Interviewer: How does a minibinder cover exposed hydrophobic side chains while also suiting the charged residues around them? That is the problem at this site on Arabidopsis thaliana DNA-directed RNA polymerase V subunit 7.

The target is: MFLKVQLPWNVMIPAENMDAKGLMLKRAILVELLEAFASKKATKELGYYVAVTTLDKIGEGKIREHTGEVLFPVMFSGMTFKIFKGEIIHGVVHKVLKHGVFMRCGPIENVYLSYTKMPDYKYIPGENPIFMNEKTSRIQVETTVRVVVIGIKWMEVEREFQALASLEGDYLGPLSEE

The starting binder, our first template, is: VFEEFFREMRRLTRENPNARFYARRARLLEEFYRYFGGSEDVDREIFLLFLEVFLRRLKRFLASQ

Structure prediction before any mutation:
């Protein structure tokens, strides 16, 4: 789910850029913040960084001795993306195997749904393999599936999440037509 | 206007395994825009500037491969 967050950040402005004042300085601070934010990898606590929504506060600049750089403490609001155990999500299937399917949810490429978590679905092999139930509902590549998250794994080296999903529960399964 | 940024991001990251971080981030930005693009909680000038910064960084990354 998307999460609204407010975060502190220390923005460093080189001395040669400090002759700007008013809107020019504010813009320089904002650009440096956005540069740092654009490359920031996911964290276990906040999930994936999405966007900065507002610049809430620019603190008083502090001159770094001997370097001449100026540090501005800022507060900004932004968005992150994280999934939680027990959350209902929509995954898009990108791989079908006889033991289960892999789905994508937002930035999370590997949401796994085991056949043991698909009651009443049977694997049908072929060039385009599918899982199908007696009511002719199908789970195949590009199917959007409404699932519950039953497990989450943080991959520290990759700085990514993986998840386990289930269809066990009410109102879960493939979404029709799309 | 925003759609042009998303289209360019998709074009630059399409079928490029070295750009996986940027591809995931770009898809997430497009999804965010779909749900929150009209919200008053989003400073549209800041979001537009962010897309410009992000696209510039993506282009620099691809040039450095």
């Amino acid at each position: 789910m998307f999460l609204k967050v407010q975060l502190p950040w220390n923005v460093m402005i080189p001395a040669e850029n400090m002759d700007a004042k008013g809107l020019m300085l504010k813009r320089a601070i904002l650009v440096e913040l956005l540069e740092a934010f654009a490359s920031k990898k996911a964290t276990k606590e906040l999930g994936y960084y999405v966007a900065v929504t507002t610049l809430d506060k620019i603190g008083e600049g502090k001159i770094r001795e001997h370097t001449g750089e100026v540090l501005f403490p800022v507060m900004f609001s932004g968005m992150t993306f994280k999934i939680f155990k027990g959350e209902i999500i929509h995954g898009v299937v990108h791989k079908v195997l006889k033991h289960g399917v892999f789905m994508r949810c937002g930035p999370i490429e590997n949401v796994y749904l085991s056949y043991t978590k698909m009651p009443d679905y049977k694997y049908i092999p072929g060039e385009n393999p599918i899982f199908m139930n007696e009511k002719t509902s199908r789970i195949q590549v590009e199917t959007t599936v409404r699932v519950v998250v039953i497990g989450i794994k943080w991959m520290e080296v990759e700085r990514e999440f993986q998840a386990l999903a289930s269809l066990e529960g009410d109102y879960l399964g493939p979404l029709s037509e799309e | 206007v925003f759609e042009e940024f998303f289209r360019e991001m998709r074009r630059l990251t399409r079928e490029n395994p070295n750009a996986r971080f940027y591809a995931r981030r770009a898809r997430l930005l497009e999804e965010f825009y779909r749900y929150f693009g009209g919200s008053e909680d989003v400073d549209r000038e800041i979001f537009l500037l962010f897309l410009e910064v992000f696209l510039r960084r993506l282009k620099r990354f691809l040039a450095s491969q």

Designer: Every structure and binding effect here comes from computation, with nothing measured at the bench. Each mutant is compared with the template, the best design so far.

Interviewer: What does R25M+R27Y+D43N+R57K do?

Designer: Computed binding goes down. In binder helix 2, methionine cannot reproduce R25's hydrogen bonds to the target backbone, and tyrosine gives up R27's salt bridge with target E109. Either loss may contribute.

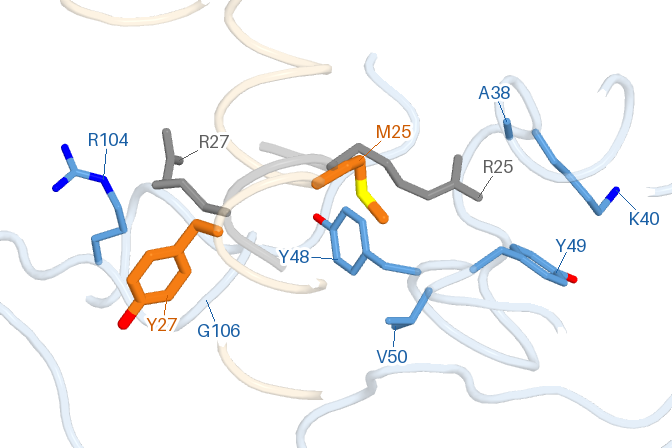
R25M+R27Y near target A38, K40, Y49 and G106, with old side chains gray, new ones orange and target residues blue. Dashes in these pictures mark polar contacts in a single prediction; the text counts only contacts that most of the models share.

Interviewer: And D41E+V42Q+D43H+R57H?

Designer: It is predicted to bind more weakly. The binder's loop loses its salt bridge to target K4 and its backbone hydrogen bond to target T53. In helix 3, histidine, usually uncharged, drops the salt bridge to target E35.

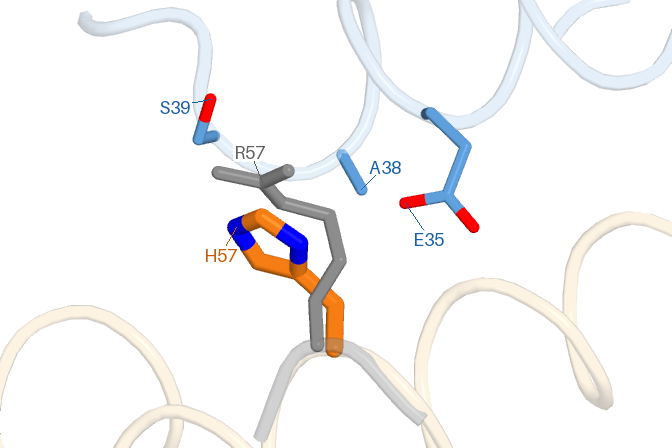
R57H beside target E35, A38 and S39.

Interviewer: What about R25I+F32Q+I46D+F50M?

Designer: This is predicted to be strongly deleterious. No reliable bound arrangement emerges, so the new contacts are unknown. Binder F32 and I46 rest on hydrophobic target surface, where burying an amide or a charge is probably costly.

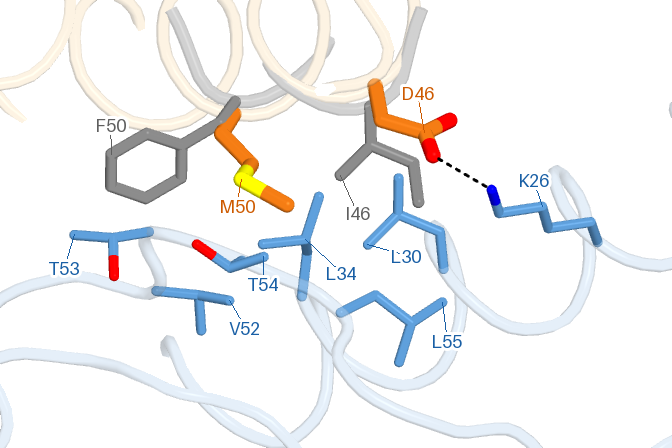
F50M+I46D near target L30, L34 and V52, with the old binder laid onto the new pose.

Interviewer: How does F5I+E40P+I46V+R57A fare?

Designer: It is predicted to be neutral, so the template stays. Binder positions 5 and 40 make no lasting target contact, and V46 still reaches target L30 and V52. Alanine removes a salt bridge to target E35, a loss apparently tolerated or offset.

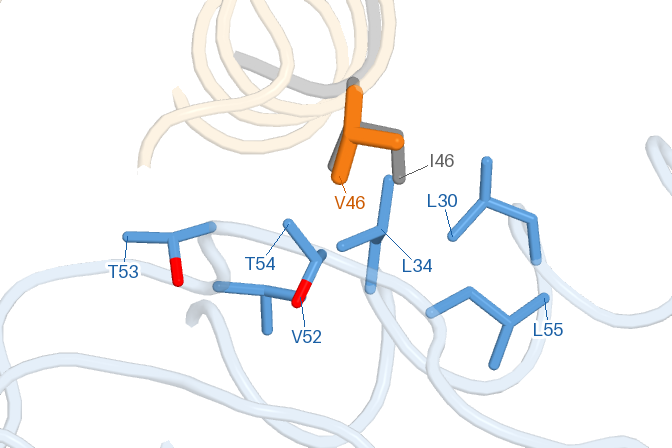
I46V among target L30, V52, T53 and L55.

Interviewer: And R24Q+F32M+R57Q?

Designer: This mutant is predicted to bind more tightly and becomes the template. Binder Q24 trades salt bridges for hydrogen bonds to target E109 and the P107 backbone. Flexible M32 keeps phenylalanine's target partners, F2, V50, A51 and M79, while binder Q57 hydrogen-bonds to the backbone of target E35. No replacement can be credited alone.

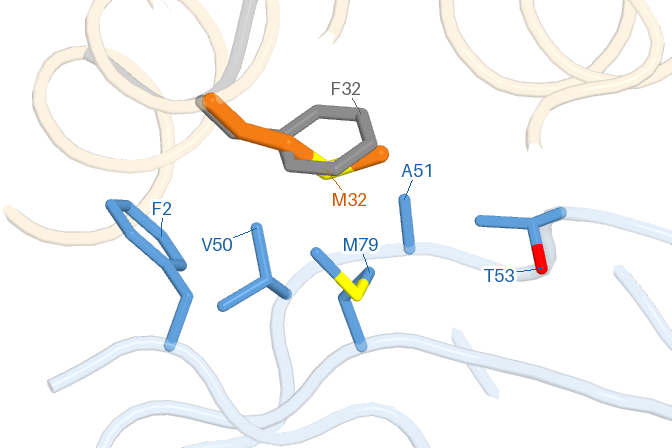
F32M beside target F2, V50, A51 and M79.

Interviewer: What happens with R20K+R25I+L51A?

Designer: Computed binding is about level, and the template is unchanged. Lysine preserves the salt bridge to target E160, and binder position 51 lies off the interface. I25 gives up arginine's hydrogen bonds and only grazes the target, suggesting those bonds are dispensable here.

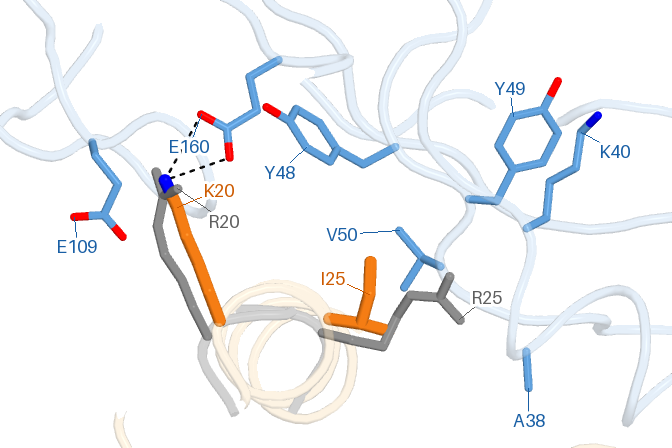
R25I+R20K near target Y48, Y49, V50 and E160.

Interviewer: And with R20K+R25I+A26S+Y35R?

Designer: Computed binding goes up slightly, making this the template. Binder I25 now rests against target Y48, and R35 reaches target F2, plausibly using its long hydrocarbon stem. Binder S26 has no stable contact. The previous mutant shares R20K+R25I, so the difference may come from A26S, Y35R or keeping L51.

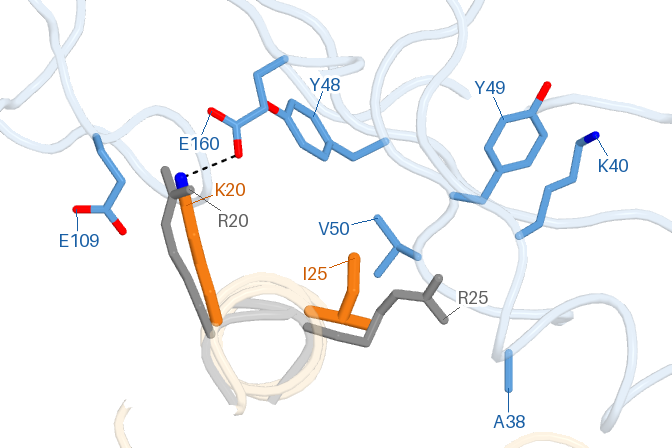
R25I+R20K with target Y48, Y49, E109 and E160.

Interviewer: What does V1M+M9L+L28A+F47L do?

Designer: It is predicted to be slightly beneficial and is carried forward. Binder A28 keeps target V50 and P107 but loses F2, Y48 and F81. Binder L47 only brushes the surface, and positions 1 and 9 stay clear. Smaller side chains might let the helices settle, as binder F54 now meets target A38, but the contacts offer no clear explanation.

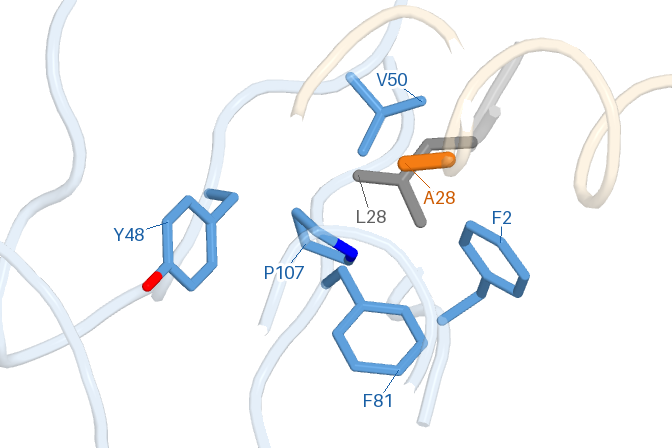
L28A among target F2, Y48, V50, F81 and P107.

Interviewer: How about E45D+I46V+F50I+Q57N?

Designer: Computed binding falls sharply, with no dependable model of the complex. In the template, binder F50 spans target L34, F37, A38, V50 and A51, a reach isoleucine probably lacks. I46V appears in an earlier neutral mutant, making it a weaker suspect.

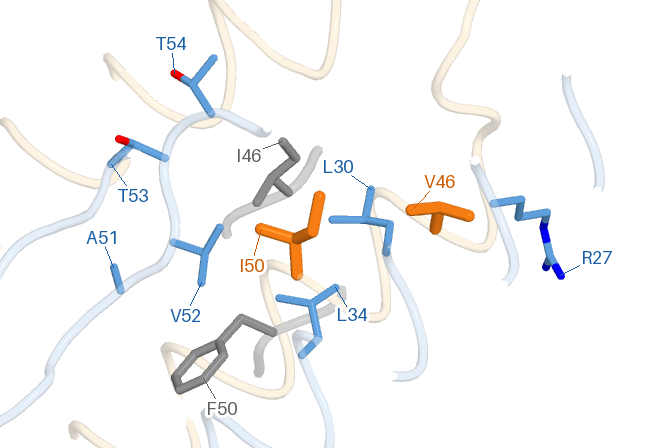
F50I+I46V near target L30, L34, A51 and V52.

Interviewer: And F21Y+A28V+R35K+L49V?

Designer: That is predicted to bind more weakly. Binder V28 regains target F2 and F81, and Y21 hydrogen-bonds to the target backbone. However, binder V49 loses target L30, and K20 loses its salt bridge to target E160. Added contacts need not mean a better fit.

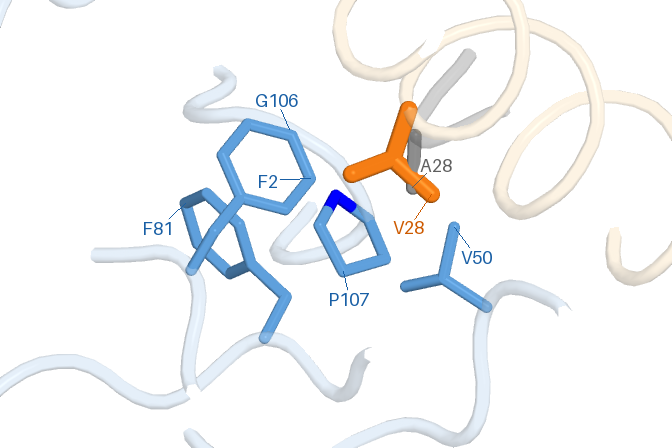
A28V among target F2, V50, F81 and P107.

Interviewer: What about I25V+M32Q+I46V+F50M?

Designer: Much weaker binding is predicted, and the binder's placement is too uncertain to read contacts. Glutamine puts a polar group where binder M32 covers target F2, V50 and M79. Methionine at binder position 50 is hydrophobic but lacks the broad ring. Both plausibly hurt.

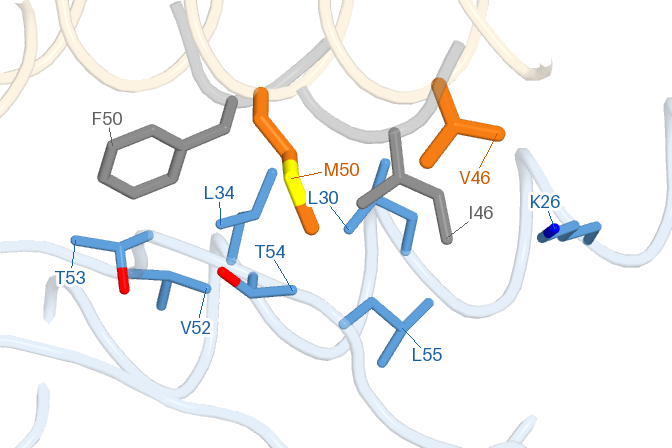
F50M+I46V near target L30, L34 and V52, with the old binder superimposed on the new pose.

Interviewer: How does E31Y+F36V+I46Q fare?

Designer: Computed binding drops steeply. Binder Y31 adds contact with target F81, but V36 no longer reaches target F2 and M79. Polar Q46 merely skims the target strand where isoleucine meets V52, T54 and L55. Lost hydrophobic coverage is the likely cause.

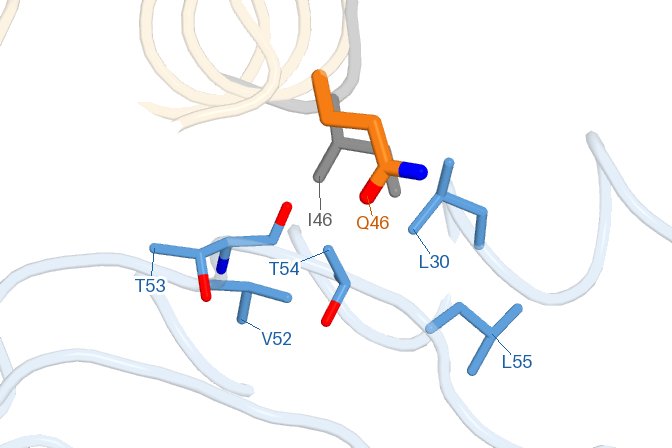
I46Q beside target L30, V52, T54 and L55.

Interviewer: And L29W+V42L+F50V?

Designer: The combination is predicted to be strongly deleterious. Of phenylalanine's target partners, valine keeps only L34, and the binder's loop loses its backbone hydrogen bond to target T53. Binder W29 gains a hydrogen bond to the backbone of target V50, apparently too little to compensate.

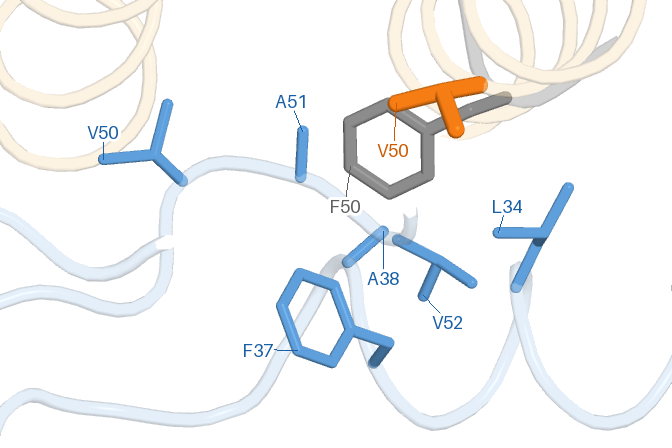
F50V among target L34, F37, A38, V50 and A51.

Interviewer: What does I25L+D41T+I46V+L49W do?

Designer: It is predicted to bind far more weakly, with no trustworthy bound structure. Threonine cannot keep binder D41's salt bridge to target K4, and tryptophan may be too bulky where binder L49 meets target L30 and L34.

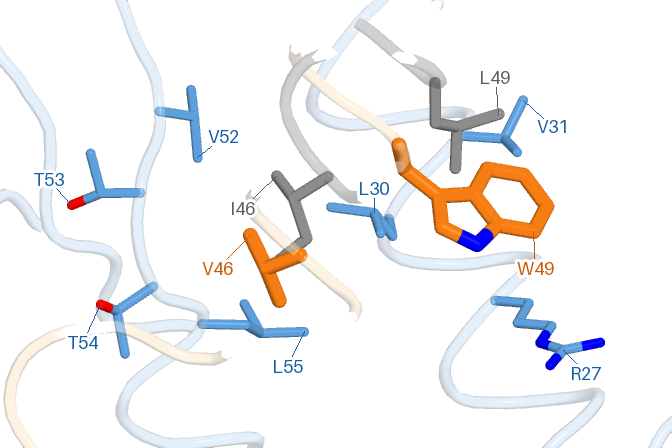
I46V+L49W near target R27, L30, V31 and V52.

Interviewer: Which design comes out best overall?

Designer: The template carrying V1M+M9L+R20K+R24Q+R25I+A26S+L28A+F32M+Y35R+F47L+R57Q. It is predicted to bind far more tightly than the start, with a confidently modelled interface.

Its sequence is: MFEEFFRELRRLTRENPNAKFYAQISRALEEMYRRFGGSEDVDREILLLFLEVFLRQLKRFLASQ

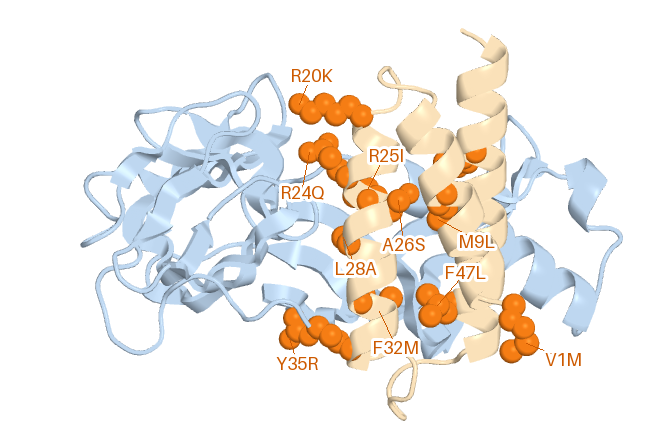
The whole final complex, with the target pale blue, the binder pale orange and side chains that differ from the start as orange spheres.

Interviewer: So what does this target want from a binder?

Designer: The predictions favor a hydrophobic center, though grouped replacements leave individual roles inferred. On binder helix 3, that means aromatic F50 between the target's helix and strand, with aliphatic side chains at 46 and 49. On helix 2, it means M32 and F36 over target F2 and M79, while alanine suffices at binder position 28.

Around the rim, they favor a positive binder residue at 20 for target E160, hydrogen-bonding glutamines at 24 and 57, and a loop pairing binder D41 with target K4 and binder D43 with the backbone of target T53. They argue against polar side chains at binder positions 32 and 46, shrinking F36, tryptophan at 49 and, most consistently, removing the ring at 50.